Student: The target is a HigA2-like helix-turn-helix domain-containing protein from Cyanophyceae: MLDYTIISGNIFQDLGFANAEEKLAKVKLASVIADILEQQQITHQEAGEVLDLEVEKVNNLINGILKEFTIENLLSYLIKLGQNVEY
The starting antibody Fv is: VH: EVQLVQSGAEVKKPGASVKVSCKASGYTSLLLYIHWVRQAPGQGLEWIGGIDPFSGNTYYRRKFQGRVTMTADTSTSTVYMELSSLRSEDTAVYYCARRSPSPEASPGGLEYWGQGTLVTVSS VL: DVQVTQSPSSLSASVGDRVTITCRSSQSGKSLFGKDLLSWYLHKPGKAPQLLIYDASTRASGVPDRFSGSGSGTDFTLTISSLQPEDFATYYCLQKSDPSSTFGQGTKVEIK

Here is the predicted structure of the unmutated complex.
């Protein structure tokens, strides 16, 4: 499981990183989410129910269309998926 | 429509390596895993491993650990499987496969398959 | 290390017959949501495998109603209610176990 220390709402801006580093971080987080969905064979509809997302937005996440997602959103999705791991 | 197009047949000597490509086309995500499966003559299907094209994370069946390397080139929507130290037992048809990217399709299981690549290992 | 065994290894049948193929896994492979991560494939020489059933019992898109899957835990069954000429093929189950997957050895369905 990915282990983060979050210092502020926009750690990349606080450290002066370019938008490219933020985009890379989003891709890495989305890949971890997609890995969980793949390994558990979770459907897009089931993911939408767990993550409280419309199926179209789940499709965007899985397809790497990440402009509408924040790092905070993606971290929250990992937390929601982690809360369901033990079941 | 999703298509997985693989590289052409290969003939190799024992001890060599082979690198098979799998190019995705259509409106498909590069975040979904690409799985590799083979079938040797007279044998059943055998799962080799898989790769997440964006992160480069890989998972290999233990039998192939140390001999297989999977990589991805997201700029060309292509994944590769390289198998080294080839033996005659590695003669097989190699397939790439993936799950459906859409809830309107069959979202479980490996719905999309490449056409297969015959690798022949002989002296 | 998950072992997956199909029964029978081969069978002979006529068009119109009911065919039953079983798949047994050495351990249960359920998802976090309680789904059995077991799929069934049809494979003909010279063609790529075709997904028939996923999550033990859900038919893939475009798969005819004569194909059905059942079972749970470690024991699963593929049933073809009325065999058609195009159904003569080798059938495989695939058990997903994190992080790997294991095919059964296959069941060849031949014309009687």
């Amino acid at each position: 499981m990915l282990d983060y220390t979050i210092i502020s709402g926009n750690i990349f801006q606080d450290l002066g990183f370019a938008n490219a580093e933020e985009k890379l971080a989003k891709v890495k987080l989305a890949s971890v989410i997609a890995d969980i969905l793949e390994q558990q064979q979770i459907t897009h509809q089931e993911a939408g129910e767990v993550l409280d997302l419309e199926v179209e937005k789940v499709n965007n996440l899985i397809n790497g269309i990440l402009k509408e997602f924040t790092i905070e959103n993606l971290l929250s999705y990992l937390i929601k998926l982690g809360q369901n791991v033990e079941y | 429509e999703v298509q997985l197009v693989q590289s052409g047949a290969e003939v190799k000597k024992p001890g060599a390596s082979v690198k098979v490509s799998c190019k995705a086309s259509g409106y498909t995500s590069l975040l979904l895993y690409i799985h590799w499966v083979r079938q040797a003559p007279g044998q059943g299907l055998e799962w080799i491993g898989g790769i997440d094209p964006f992160s480069g994370n890989t998972y290999y069946r233990r039998k192939f650990q140390g001999r297989v390397t999977m990589t991805a080139d997201t700029s060309t929507s292509t994944v590769y499987m390289e198998l080294s130290s080839l033996r005659s037992e590695d003669t097989a048809v190699y397939y790439c496969a993936r799950r459906s990217p859409s809830p309107e399709a069959s979202p479980g299981g490996l719905e999309y398959w490449g056409q297969g690549t015959l690798v022949t290992v002989s002296s | 290390d998950v072992q997956v065994t199909q029964s029978p290894s081969s069978l002979s049948a006529s068009v119109g017959d009911r065919v039953t193929i079983t798949c047994r896994s050495s351990q249960s492979g359920k998802s976090l949501f309680g789904k059995d991560l077991l799929s069934w494939y049809l494979h003909k020489p010279g063609k790529a495998p075709q997904l028939l059933i996923y999550d033990a019992s859900t038919r893939a898109s475009g798969v005819p109603d004569r194909f059905s899957g059942s079972g749970s835990g470690t024991d699963f069954t593929l049933t073809i209610s009325s065999l058609q000429p195009e159904d003569f093929a080798t059938y495989y189950c695939l058990q997903k176990s994190d992080p790997s997957s294991t095919f059964g050895q296959g069941t060849k369905v031949e014309i009687k």

Tutor: Every structure and binding change here is a computational prediction, not an experimental observation.

Student: Numbering each chain sequentially, what does heavy-chain G109M do?

Tutor: Predicted affinity rises sharply, and this mutant becomes the template. The starting antibody cannot be placed reliably on the target, whereas this one can. Yet the CDR-H3 methionine makes no consistent target contact. Replacing flexible glycine may steady the loop, but that is an inference.

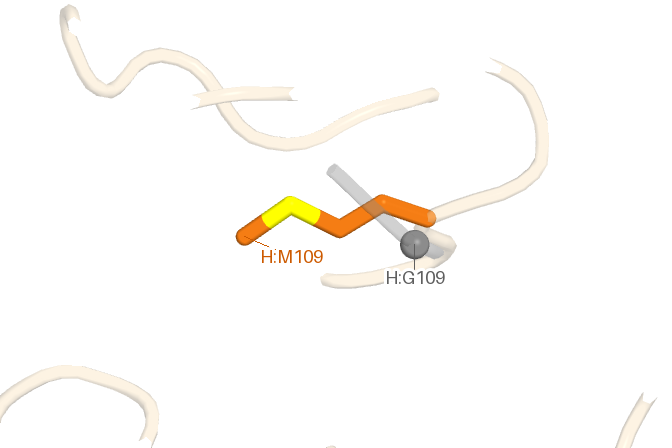
Heavy-chain G109M, with the old residue gray and the new orange; target residues, blue in close-ups, are too distant to appear. Each close-up shows one of several predicted models, with close polar atoms joined by dashes; the description keeps to bonds found in a majority of the models.

Student: What about heavy-chain S102D?

Tutor: It is predicted to be strongly deleterious, so the template stands. This CDR-H3 serine hydrogen-bonds through its backbone to target H44. With aspartate, the whole binding arrangement becomes uncertain, so no particular contact can be blamed.

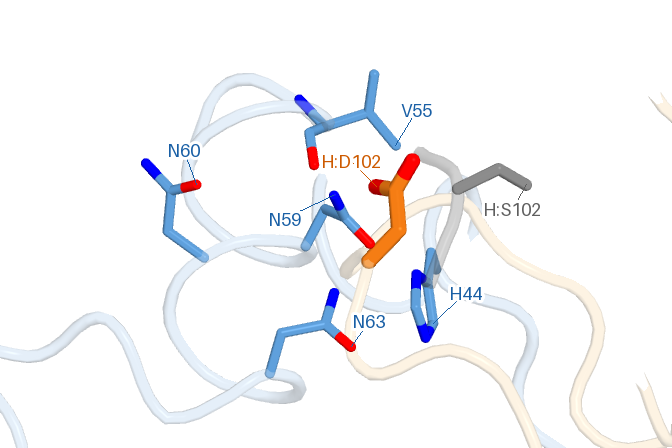
Heavy-chain S102D laid onto the template's pose, with target H44, V55, N59 and N63.

Student: And its neighbor, heavy-chain P103M?

Tutor: Predicted affinity falls, so proline stays. Proline rests against target V55 and N59. Methionine also reaches target E56, but light-chain K96 loses its packing with target E38. The ring's rigidity may matter more than extra reach.

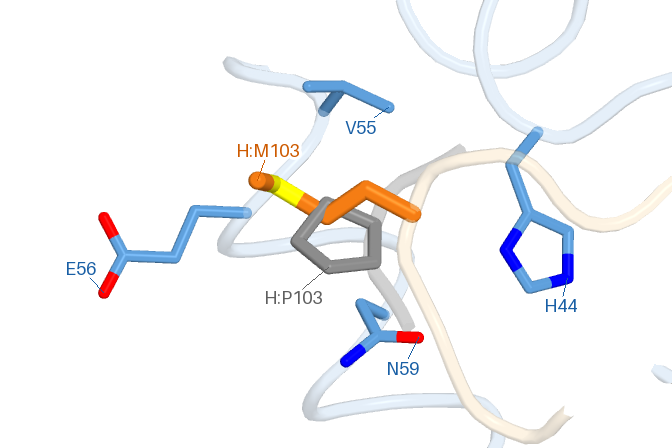
Heavy-chain P103M with target H44, V55, E56 and N59.

Student: How does heavy-chain R98A fare?

Tutor: It is expected to reduce affinity and is dropped. This CDR-H3 arginine only grazes target N63, and alanine makes no lasting contact. Heavy-chain P103 gains packing with target E56, but heavy-chain L32, H35 and S102 lose contacts with target I62, E38 and H44, respectively. The arginine may support the surrounding loops.

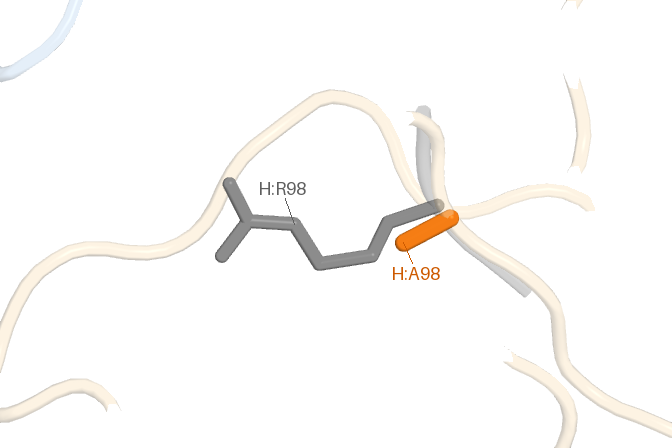
Heavy-chain R98A, with no target residue near enough to draw.

Student: What happens with light-chain D98Q?

Tutor: The swap is predicted to be neutral and is not kept. Either CDR-L3 residue hydrogen-bonds through its backbone to target Q41. Glutamine shifts its packing from there to target Q39 and bonds to that residue's backbone, apparently an even trade.

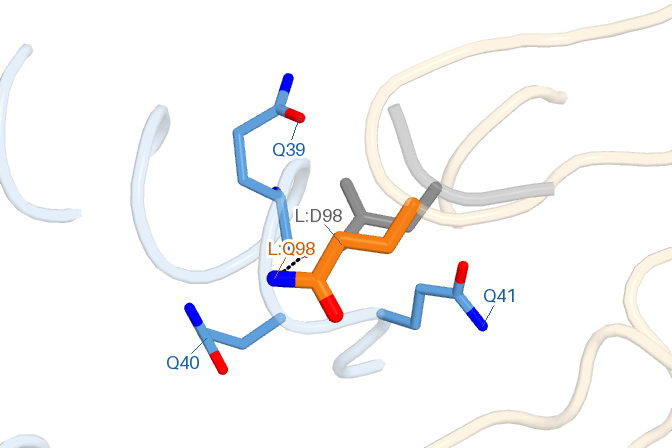
Light-chain D98Q with target Q39, Q40 and Q41.

Student: And heavy-chain D52Q?

Tutor: Predicted affinity rises greatly, and this swap joins heavy-chain G109M in the template. The CDR-H2 aspartate hydrogen-bonds to target S31 but presses against target D35, putting two negative charges together. Uncharged glutamine bonds to both D35 and the S31 backbone, so relief of repulsion is a likely explanation.

Elsewhere, heavy-chain Y27 and S29 settle against target N63, and S29 bonds to the backbone of target I62. The predicted gain comes despite losing a salt bridge from heavy-chain R99 to target E38 and backbone bonds from heavy-chain S102 and A105 to target H44.

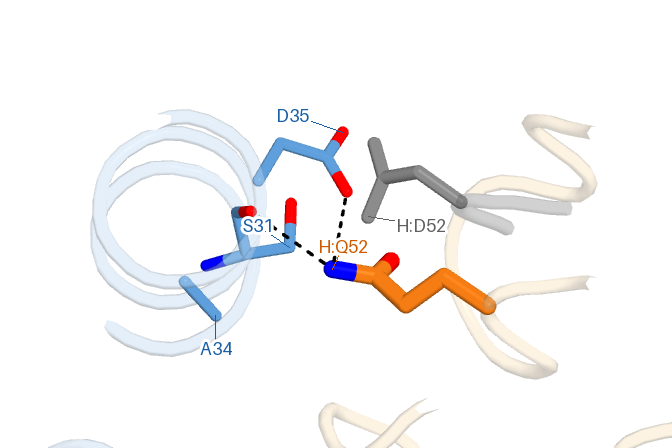
Heavy-chain D52Q with target S31, A34 and D35.

Student: What does heavy-chain S102D do on this template?

Tutor: Here predicted affinity hardly moves, and serine stays. Serine now only brushes target H44 and N59. Aspartate restores the backbone bond to H44, while heavy-chain Y27 loses its packing with target N63, and heavy-chain Q52 and Y59 lose bonds to target D35 and E38. A swap's effect can evidently depend on its background.

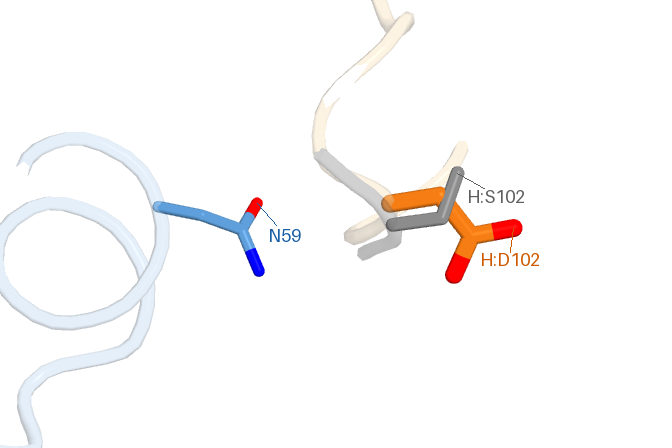
Heavy-chain S102D with target N59.

Student: How about heavy-chain S29K?

Tutor: It is predicted to be neutral, leaving the template as it is. In CDR-H1, lysine gives up serine's bond to the target I62 backbone and merely skims target N63. Heavy-chain Y27 and L32 and light-chain S97 also lose contacts. The contacts don't explain why this costs so little.

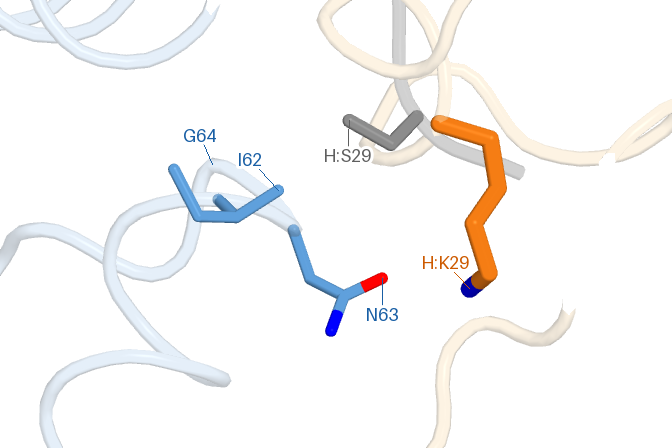
Heavy-chain S29K with target I62, N63 and G64.

Student: And light-chain S97L?

Tutor: Little change in affinity is expected, so serine remains. Its CDR-L3 backbone bond to target Q41 gives way to a glancing contact, and heavy-chain Q52 and N57 lose their bonds to target D35. Those bonds seem dispensable here.

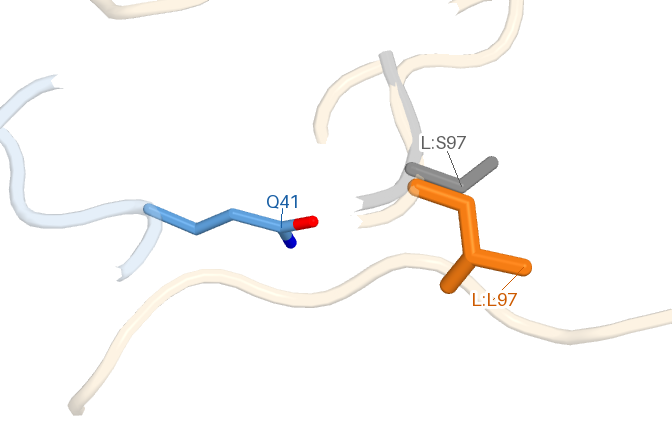
Light-chain S97L with target Q41.

Student: What does heavy-chain Y33R do?

Tutor: Predicted affinity falls steeply, and the mutant is discarded. The CDR-H1 tyrosine hydrogen-bonds to target D35 and lies against both D35 and E38 on that helix. Arginine forms a salt bridge with D35 and bonds to target E38 and Q39. Its neighbors rearrange: heavy-chain Y59 moves from target E38 to D35, and heavy-chain Q52 trades its D35 bond for packing. Complementary charge looks attractive, but the flat aromatic ring probably fits this surface better.

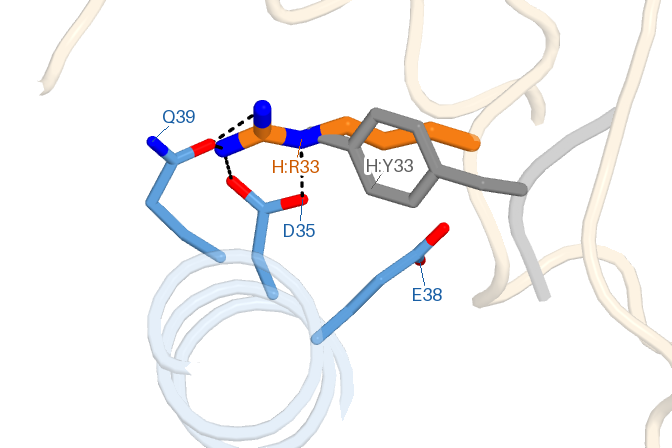
Heavy-chain Y33R with target D35, E38 and Q39.

Student: What about heavy-chain P101A?

Tutor: This mutant is predicted to be neutral and is not adopted. Both residues hydrogen-bond to target N59 and N63 through the CDR-H3 backbone, which apparently doesn't need the ring.

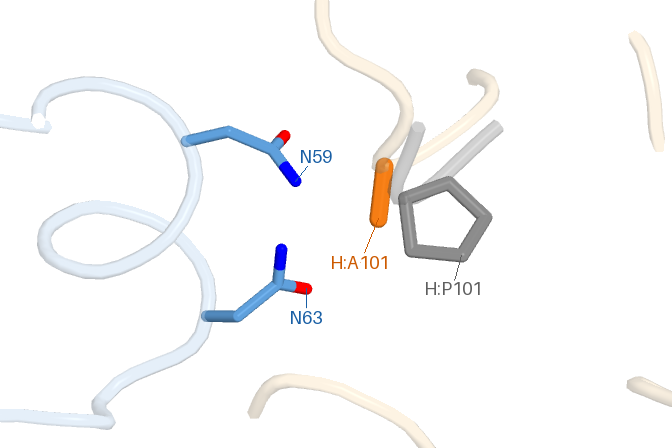
Heavy-chain P101A with target N59 and N63.

Student: And light-chain S31Y?

Tutor: That swap is expected to reduce affinity, so serine is retained. The CDR-L1 serine hydrogen-bonds to target E46, whereas tyrosine leans on target Q41 instead. Heavy-chain Y27, Q52 and Y59 lose contacts too. A small hydroxyl side chain may suit the space beside that carboxylate better than a bulky ring.

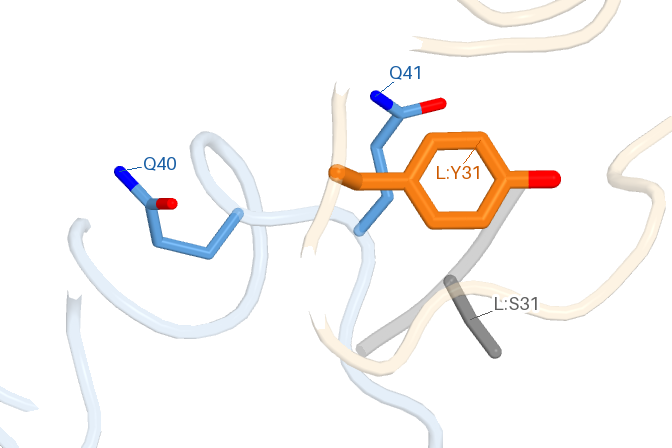
Light-chain S31Y with target Q40 and Q41.

Student: How does light-chain G34H compare with the template?

Tutor: Predicted affinity is about level, and glycine stays. Either CDR-L1 residue only grazes target E46, suggesting room at the interface's edge. Heavy-chain Q52 and light-chain S97 lose their bonds to target D35 and Q41 without evident cost.

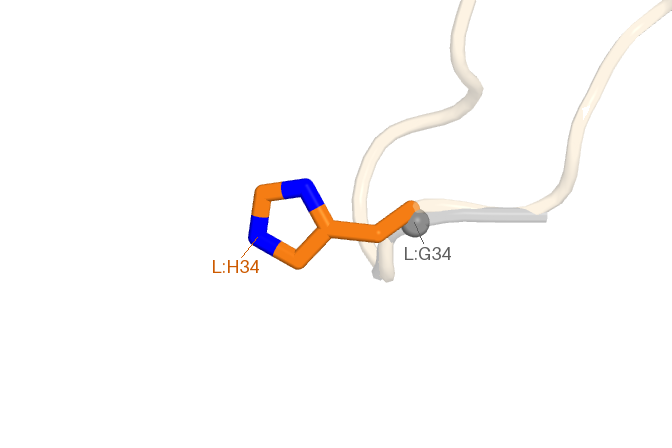
Light-chain G34H, with no target residue close enough to show.

Student: What about heavy-chain A105T?

Tutor: It is predicted to be neutral and is left out. Like alanine, threonine at this CDR-H3 position scarcely meets target H44. Heavy-chain Q52 loses its bond to target D35, and heavy-chain Y59 its hold on target E38. Those losses alone therefore seem unlikely to explain the result for heavy-chain Y33R.

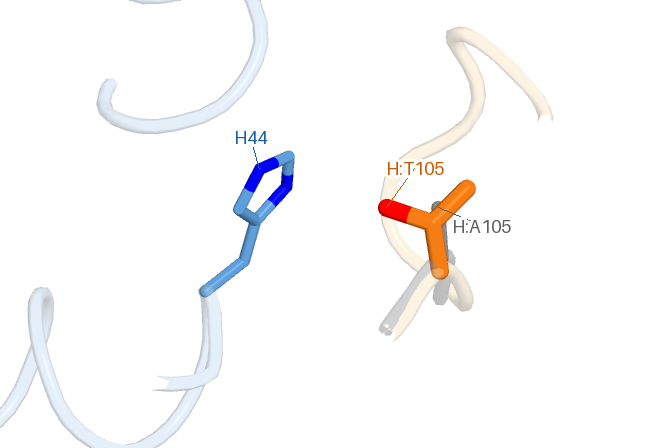
Heavy-chain A105T with target H44.

Student: And heavy-chain S102K?

Tutor: Predicted affinity holds steady, as does the template. Lysine, like serine, makes only faint contact with target H44 and N59. On this template the position tolerates either charge, perhaps because its side chain is so little engaged.

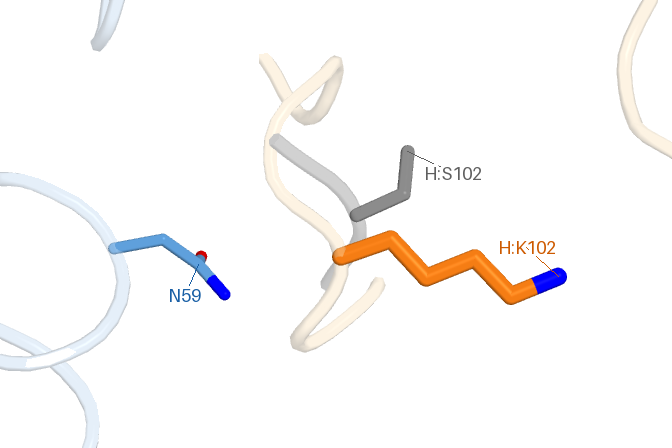
Heavy-chain S102K with target N59.

Student: What happens with heavy-chain S29N?

Tutor: No real shift in affinity is expected, so serine stays. Asparagine preserves the bond to the target I62 backbone and the packing with target N63, and adds a hydrogen bond to N63. Lost contacts at heavy-chain Y27 and light-chain S97 may offset it.

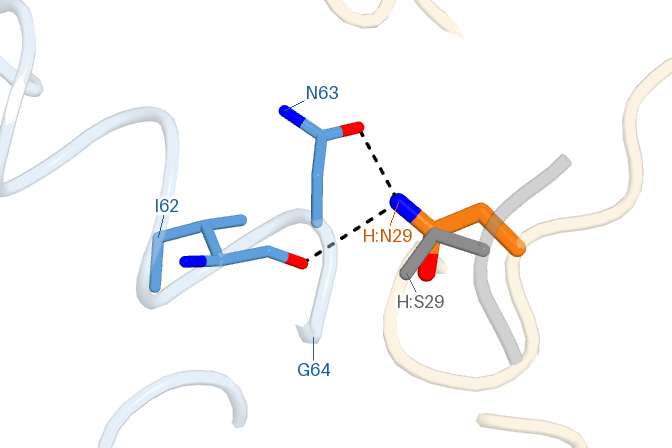
Heavy-chain S29N with target I62, N63 and G64.

Student: And light-chain F33H?

Tutor: The swap is predicted to be neutral and is not carried forward. Both CDR-L1 rings lie against target E46 and E49, with a backbone bond to E46. Histidine adds a bond to E49, which may only repay the cost of taking polar groups away from water.

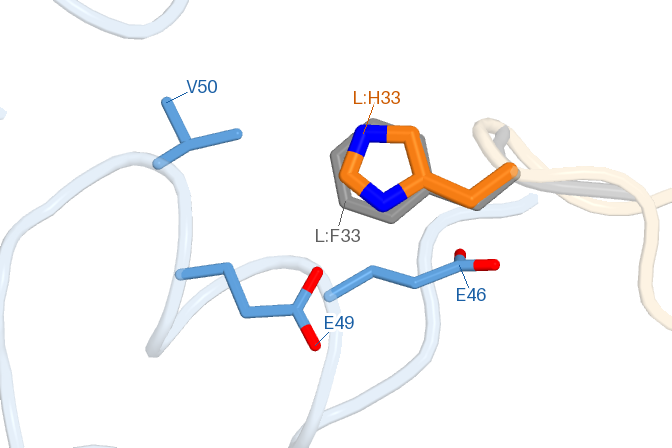
Light-chain F33H with target E46, E49 and V50.

Student: Which design comes out best?

Tutor: The one carrying heavy-chain G109M and D52Q, with predicted affinity far above the start and a confidently modelled interface: VH: EVQLVQSGAEVKKPGASVKVSCKASGYTSLLLYIHWVRQAPGQGLEWIGGIQPFSGNTYYRRKFQGRVTMTADTSTSTVYMELSSLRSEDTAVYYCARRSPSPEASPGMLEYWGQGTLVTVSS VL: DVQVTQSPSSLSASVGDRVTITCRSSQSGKSLFGKDLLSWYLHKPGKAPQLLIYDASTRASGVPDRFSGSGSGTDFTLTISSLQPEDFATYYCLQKSDPSSTFGQGTKVEIK

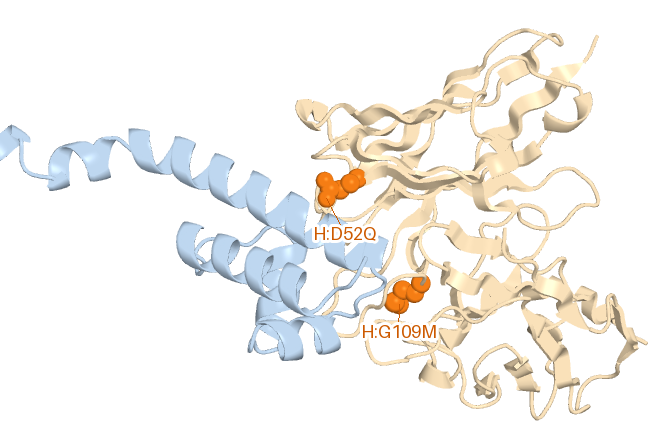
The final complex, with the target pale blue, the binder pale orange, and heavy-chain M109 and Q52 as orange spheres.

Student: So what does this target want from a binder?

Tutor: Facing target D35 and E38, the predictions favor uncharged hydrogen-bonding side chains: heavy-chain Q52 and aromatic Y33, accompanied by N57 and Y59. Avoiding negative charge at heavy-chain position 52 seems more important than its bond to D35, which several neutral mutants lose. Heavy-chain L31, L32 and F54 supply hydrophobic packing around target V27, S31 and I62, though no swap tests them.

In CDR-H3, the predictions favor heavy-chain M109, R98 and P103, possibly for loop shape. The light chain holds target Q41 and E46 largely through backbone bonds, with small, polar light-chain S31 preferred beside E46.

They disfavor arginine at heavy-chain 33, tyrosine at light-chain 31, alanine at heavy-chain 98 and methionine at heavy-chain 103, and make aspartate at heavy-chain 102 a risk that depends on the template. An added hydrogen bond or salt bridge alone is no promise of higher predicted affinity.